Q: A tyrosine is the only aromatic residue at this site on the target, a tetratricopeptide repeat protein from Nitrospinota.

The target reads: MKRLAFILVLLFFSFTSSCSNSPELALKLPNEANPEANKHNDEGISHYNQGHYNEALKHFHMASEVDSRIGESHYNEAISLDALGRHGEATDHFFVARKYASGNLAILQSQILNAHAPMDREGS

The starting minibinder, 66 residues long, reads: SEEEAKRRFTEAMRANGASEAEIEKWWKTFRMARESKRQIAADRGEPVTDDEVIEFLAEHYRQKNQ

Computed backbone of the complex, before any changes:
């Protein structure tokens, strides 16, 4: 029995597991958000879950246009932009999402957000 | 002071069963949450206290881990 064949199966399996990393979960807006912003964000989530990131981005952006101080819609723009490979634009929206997170732990403890917008200056 | 805020935060988290490693992680979360709430409150002209943020995060920790 060839150890090389066994190693190749393990490497293939590990590579498959790495490729199965879950996409980031898009966030619902808080219940008290403007109903029009909620509608656009929900439509964006539907597209995002289908991998339609350009359409998702358009809808998430529309939600942010209704109320630009919603951390969740900016977070959703950021993950859509990141999925599209527009990493610099994603970073800008991750900063805004953190600014308006209020206390949403899905935003504040997000690994992808922290990779783009690292925990800032200590002691400030 | 920041030391006093960290001490009170630590005590609140320990009271809810958090480990020292969890407390260090959530201290970073606390500072981000405090800054966000201060930014939002500044638009409304109201201050945000450390105790308000501590209770907010302690409640979320309880809900997640209880």
């Amino acid at each position: 029995m060839k150890r090389l064949a066994f190693i190749l199966v393990l490497l293939f399996f590990s590579f498959t597991s790495s490729c199965s990393n879950s996409p980031e979960l898009a966030l619902k807006l808080p219940n008290e958000a403007n109903p029009e912003a909620n509608k656009h964000n929900d439509e964006g989530i539907s597209h995002y879950n289908q991998g339609h990131y350009n359409e998702a981005l358009k809808h998430f952006h529309m939600a942010s246009e209704v109320d630009s101080r919603i951390g969740e819609s900016h977070y959703n723009e950021a993950i859509s932009l990141d999925a599209l490979g527009r990493h610099g634009e994603a970073t800008d929206h991750f900063f805004v999402a953190r600014k308006y997170a209020s206390g949403n732990l899905a935003i504040l403890q997000s690994q992808i957000l922290n990779a783009h917008a690292p925990m800032d200056r200590e002691g400030s | 002071s920041e030391e006093e805020a960290k001490r009170r935060f630590t005590e609140a988290m320990r009271a809810n069963g958090a480990s020292e490693a969890e407390i260090e992680k959530w201290w970073k979360t606390f500072r981000m949450a405090r800054e966000s709430k201060r930014q939002i409150a500044a638009d409304r002209g109201e201050p945000v206290t450390d105790d308000e943020v501590i209770e907010f995060l302690a409640e979320h920790y309880r809900q997640k881990n209880q």

How are replacements in the binder judged?

A: Each round is compared with the reference, the best design so far. Every structure and every effect on binding is a computed prediction, not a measurement.

Q: Does T29F+A33W, in the binder's second helix, help or hurt?

A: The starting design has no reliable placement on the target, so its contacts are unknown. The pair is predicted to hurt. With both aromatic side chains the placement is still uncertain, leaving no contacts to explain why.

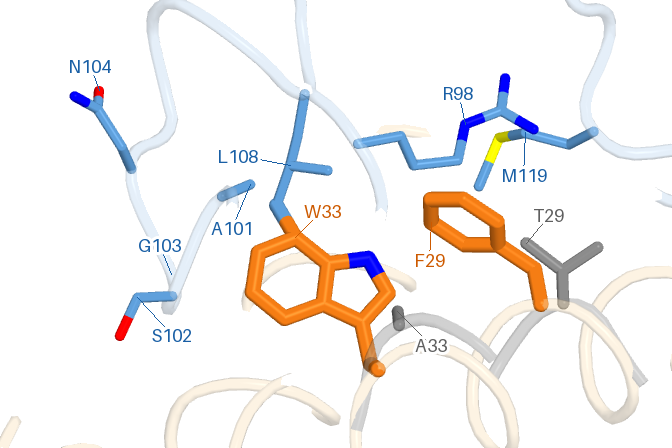
T29F+A33W is shown near target R98, S102, L108 and M119, with old side chains gray, new ones orange and target residues blue. Dashes in these pictures mark polar contacts in a single prediction; the text follows the consensus of the predictions, so the two can differ.

Q: Does M32Q+K64N, in the second and third helices, reduce affinity?

A: Yes, it reduces predicted affinity. This variant also fails to dock convincingly, so the cause is unclear.

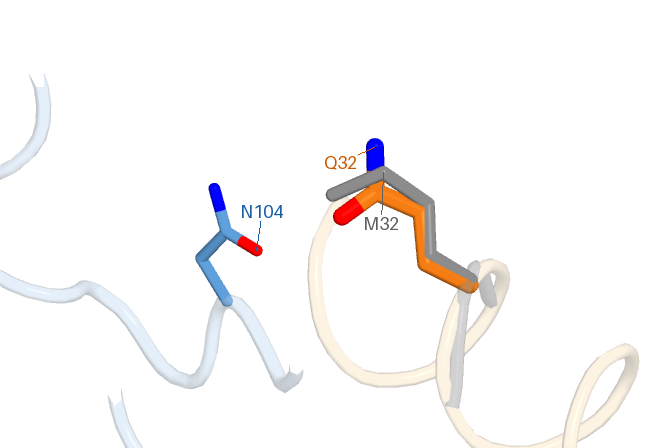
M32Q is shown with target N104.

Q: Which direction does binding move with R31K+S36R, both in the second helix?

A: Downward, in the prediction. Again there is no trustworthy interface to interpret.

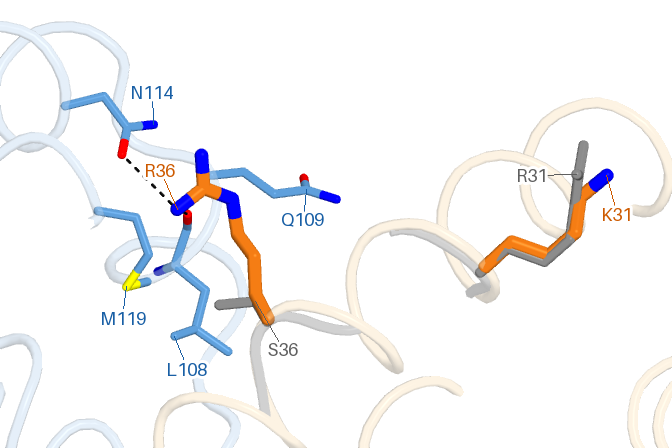
R31K+S36R is shown with target L108, Q109, N114 and M119.

Q: What would you expect from T29Y+K37Y+Q39G, along the same helix?

A: Expect weaker binding. The placement remains unresolved. Glycine can destabilize a helix, but its effect cannot be separated from that of the tyrosines. The starting design is still the reference.

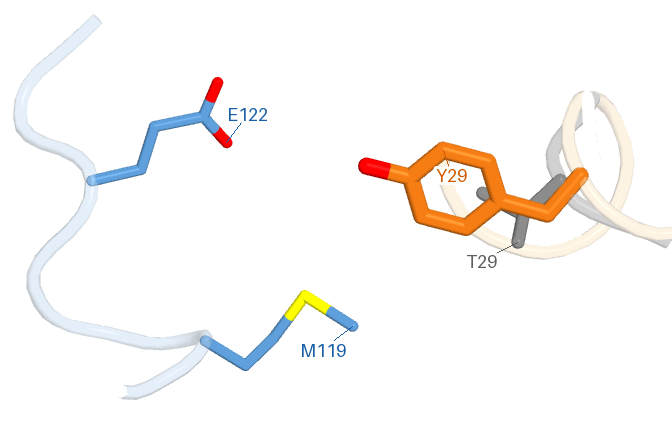
T29Y is shown with target M119 and E122.

Q: Would F56H+H60Q, at third-helix positions with no known contacts, strengthen the grip?

A: Yes, it strengthens predicted binding and becomes the reference. The binder now has a well-defined pose. H56 rests against the target's G103 and hydrogen bonds to its backbone, while Q60 lies against target L105. Glycine leaves its backbone accessible, which plausibly suits histidine, a ring that can hydrogen bond where phenylalanine cannot. Either replacement could account for the gain.

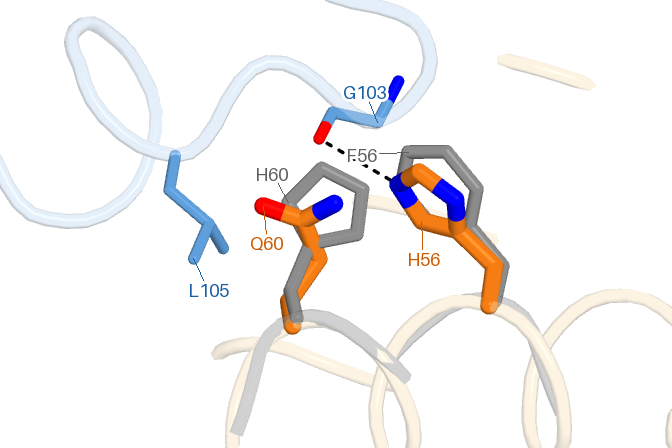
F56H+H60Q is shown with target G103 and L105.

Q: Does K37M+K64Q help or hurt?

A: In the reference, K37 touches and hydrogen bonds to target S102, and K64 hydrogen bonds to target Q109. Replacing both is predicted to hurt. M37 still touches S102 without the bond, and the backbone of Q64 bonds to target R3. Binder W26 also leaves Q109, and binder S36 stops packing against S102. Together these losses may explain the decline.

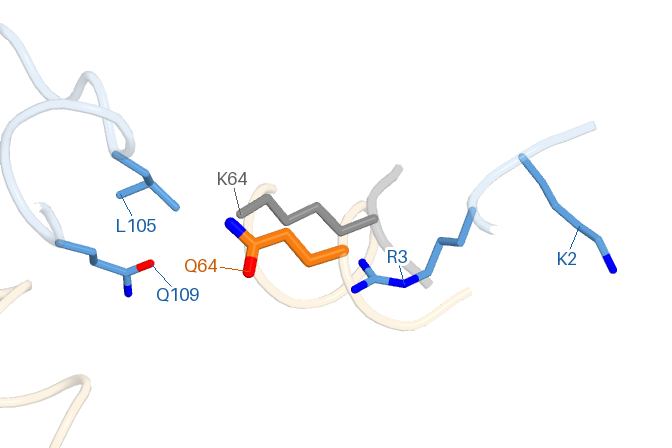
K64Q is shown with target R3, L105 and Q109.

Q: Does I40A+E55A+K64Q reduce affinity?

A: I40, in the second helix, sits against target Y100 and S102. In the third, E55 has no lasting contact and K64 bonds to target Q109. Predicted affinity rises, and all three replacements carry forward. A40 keeps the same neighbours, A55 stays clear, and Q64 grazes target L105.

The pose shifts: T29 trades target L108 and its Q109 bond for L105, M32 meets Q109 as W26 leaves it, and S36 bonds to the backbone of target G103. The smaller alanine may let the helix settle against this loop, though its effect is not isolated.

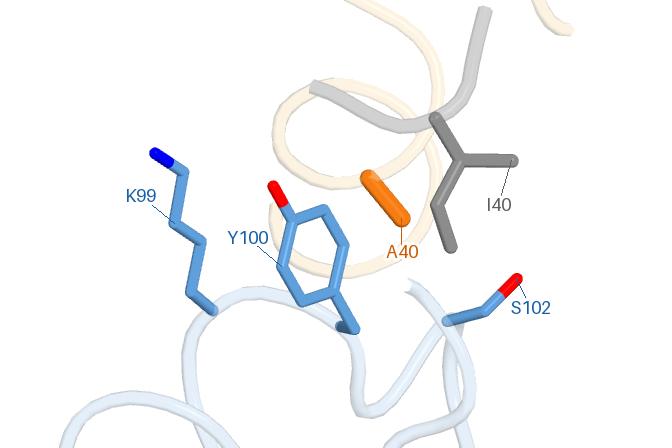
I40A is shown with target K99, Y100 and S102.

Q: Which way does binding move with S36F+A40R?

A: S36 hydrogen bonds to the target backbone at S102 and G103 and touches L108, while A40 meets target Y100 and S102. Predicted binding moves sharply downward, and the binder loses its defined pose. Phenylalanine lacks serine's hydroxyl, and both new side chains are probably too bulky so near the loop.

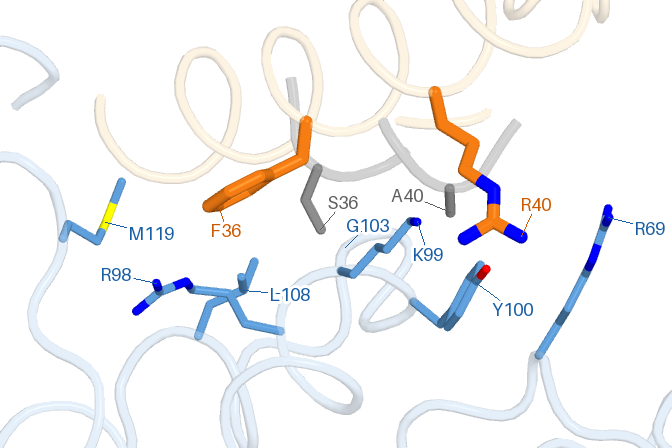
S36F+A40R is overlaid on the reference pose near target R69, Y100, G103 and L108.

Q: What would you expect from R31L+K37M?

A: R31 has no stable partner, and K37 touches target S102 and bonds to its backbone. Expect stronger binding, making this the reference. L31 reaches target M119, a natural hydrophobic match, and M37 lies across target S102 and G103.

The pose shifts again. K28 gains target M119, W26 regains target Q109, and T29 bonds to Q109. Meanwhile M32, S36 and A40 release target Q109, L108 and Y100, respectively. K37M also belongs to an earlier losing pair, so its partner or the surrounding pose probably matters.

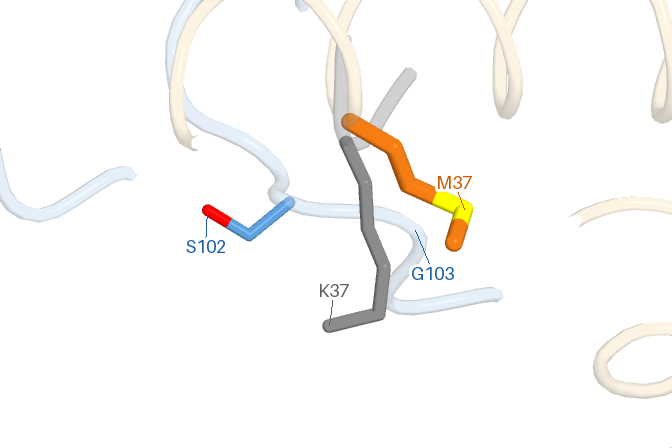
K37M is shown with target S102 and G103.

Q: Would K28E+H56N strengthen the grip?

A: K28, in the second helix, leans on target M119, and H56 holds the backbone of target G103. The modelled grip becomes much weaker. E28 finds no steady partner, N56 only brushes G103, and T29 loses both target L105 and its bond to Q109. Asparagine may be too short to stand in for histidine, and glutamate offers methionine less hydrocarbon than lysine does.

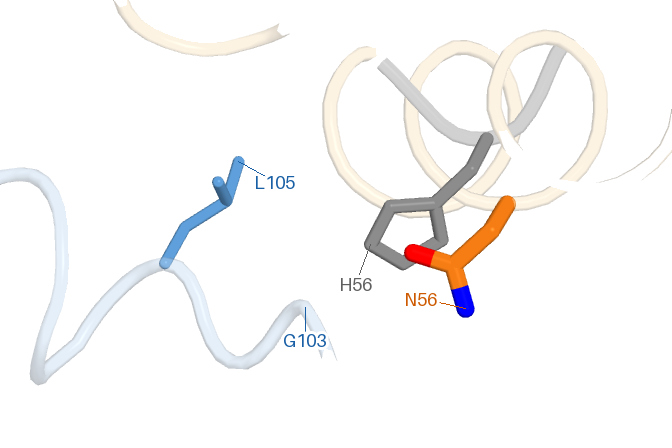
H56N is shown with target G103 and L105.

Q: Does A42R+Q63K help or hurt?

A: Neither A42, in the second helix, nor Q63, in the third, consistently touches the target. The pair is predicted to help and is kept. The new residues make no lasting contact either, so the interface does not explain the gain.

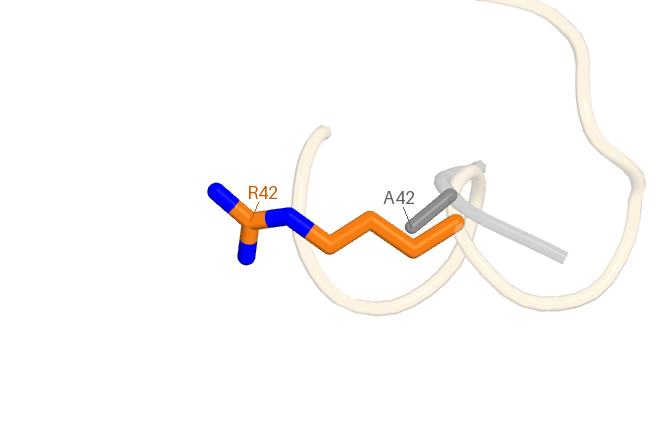
A42R is shown with no target residue near enough to draw.

Q: Does A33M+A40Q reduce affinity?

A: Both second-helix alanines only skim the target, A33 at G103 and L108, and A40 at S102. Yes, predicted affinity falls greatly. M33 presses against target G103, L105 and L108, and Q40 bonds to S102. However, T29 loses L105, and S36 exchanges its G103 bond for backbone bonds to target K99 and A101, its packing moving from A101 to S102. The longer side chains seem to gain contacts by displacing a better arrangement.

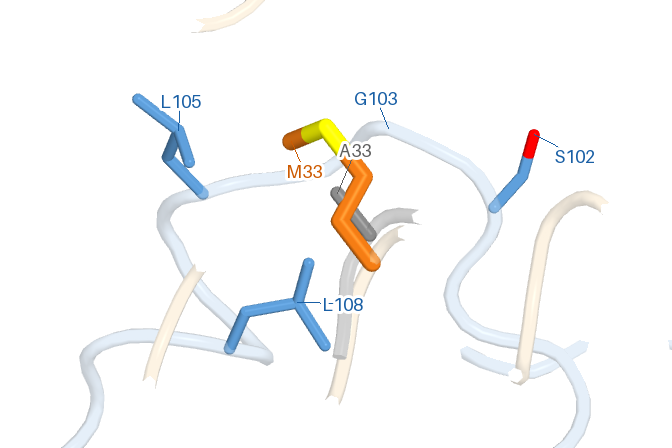
A33M is shown with target S102, G103, L105 and L108.

Q: Which direction does binding move with Q39F?

A: Q39, in the second helix, lies against target K99 and Y100. Predicted binding stays about flat, and the reference stands. F39 has the same neighbours, so an aromatic ring beside the tyrosine brings no evident net benefit. Binder D43 loses its salt bridge to target R69, and binder R42 approaches that like charge, possibly offsetting any better packing.

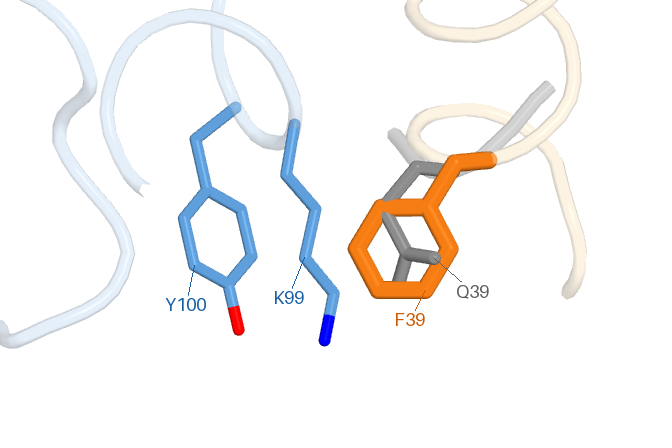
Q39F is shown with target K99 and Y100.

Q: What would you expect from L31K+Q39W+A40T?

A: L31 meets target M119, Q39 meets target K99 and Y100, and A40 grazes target S102. Expect much weaker binding. K31 and W39 keep those partners, and T40 packs against and bonds to S102. But T29 loses target L105, and R42 nears target R69. Charge beside methionine, repulsion between arginines and crowding at the loop could each contribute.

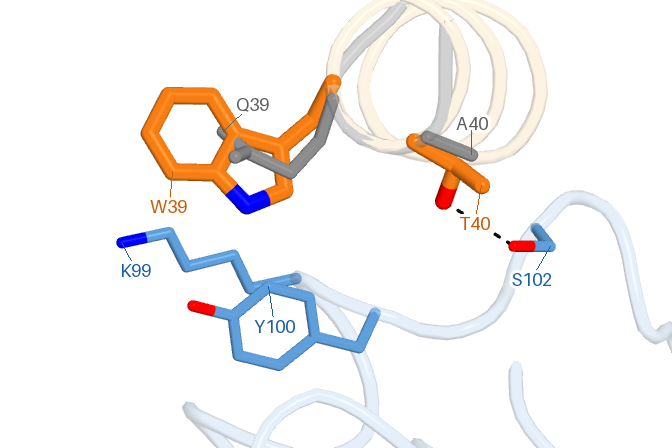
Q39W+A40T is shown with target K99, Y100 and S102.

Q: Would T29I+Q39R tighten the grip?

A: T29 touches target L105 and Q109, bonding to the latter, and Q39 rests on target K99 and Y100. No, the predicted grip weakens. I29 retains only the packing against Q109, and L31 loses target M119. R39 keeps its neighbours and bonds to the K99 backbone, but brings positive charge close to that lysine. Repulsion and lost packing probably outweigh the new bond.

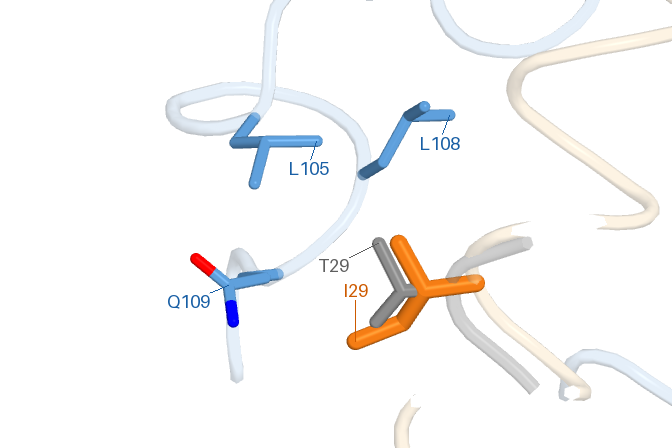
T29I is shown with target L105, L108 and Q109.

Q: Does A5V help or hurt?

A: A5 sits in the first helix, with no regular target contact. The replacement is predicted to help and joins the reference. V5 also stays off the target, and T29 loses its hydrogen bond to target Q109. The contacts do not account for the gain, but they suggest that bond is dispensable.

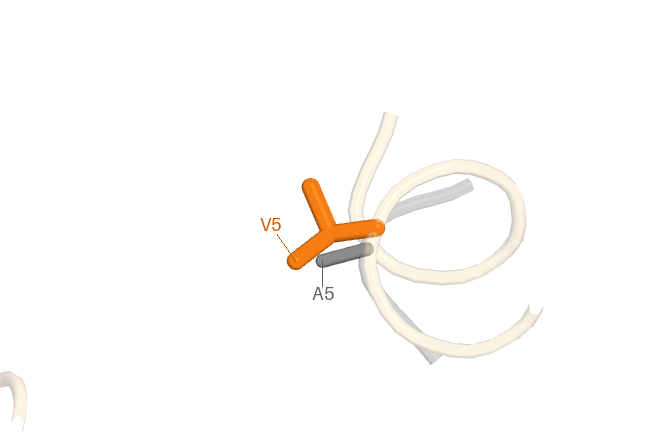
A5V is shown with no target residue near enough to draw.

Q: Does K28R+A33L+A40R reduce affinity?

A: K28 rests on target M119, while A33 lightly touches target G103 and L108, and A40 target S102. Yes, predicted affinity drops steeply, and the binder can no longer be placed reliably. Crowding at the loop would fit the other enlargements of these alanines, though K28R may share the blame.

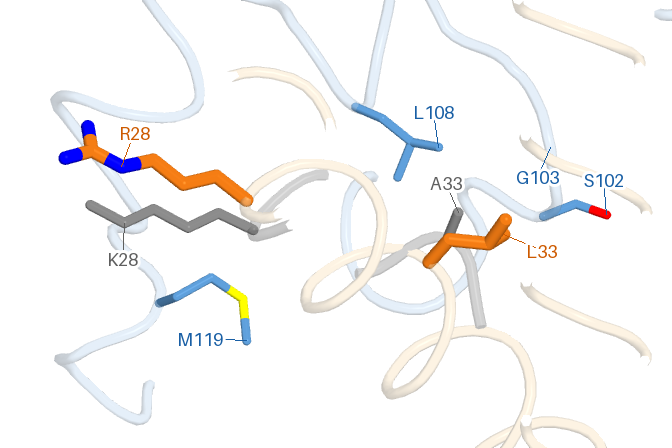
K28R+A33L is shown with target S102, G103, L108 and M119.

Q: Which design comes out best overall?

A: The one carrying A5V+R31L+K37M+I40A+A42R+E55A+F56H+H60Q+Q63K+K64Q. It is predicted to bind far better than the start, with a confidently modelled interface.

Its sequence is: SEEEVKRRFTEAMRANGASEAEIEKWWKTFLMARESMRQAARDRGEPVTDDEVIAHLAEQYRKQNQ

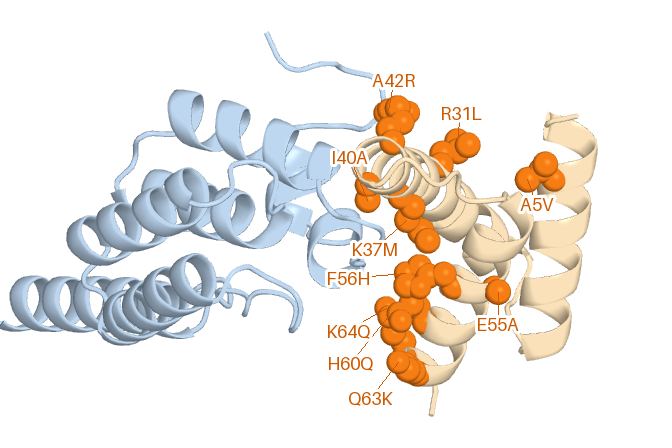
The whole final complex is shown with the target pale blue, the binder pale orange and side chains that differ from the start as orange spheres.

Q: What does this target want from a binder?

A: The predictions favor a close fit to the target's loop at A101, S102 and G103. On the binder, that means a small hydroxyl at S36 and a hydrogen-bonding ring at H56 to engage the loop's backbone, flexible M37 alongside, and alanines at 33 and 40 to leave room.

Around this core, they favor hydrophobic packing. Binder W26, T29, L57 and Q60 surround target L105, and the threonine's contact there disappears in several losing variants. Binder K28, L31 and M32 offer nonpolar surface to target M119, with M32 also reaching R98 and L108. Polar side chains complete the interface: Q39 lies against target K99 and Y100, Q64 bonds to target Q109, and D43 forms a salt bridge with target R69.

The predictions argue against bulk at binder positions 33, 36 and 40, a shorter side chain at 56, an acid at 28, and positive charge close to target K99 or R69. These warnings are inferred mostly from combined replacements. An added hydrogen bond or contact appears to be worth little if it pushes the helix out of its fit with the loop.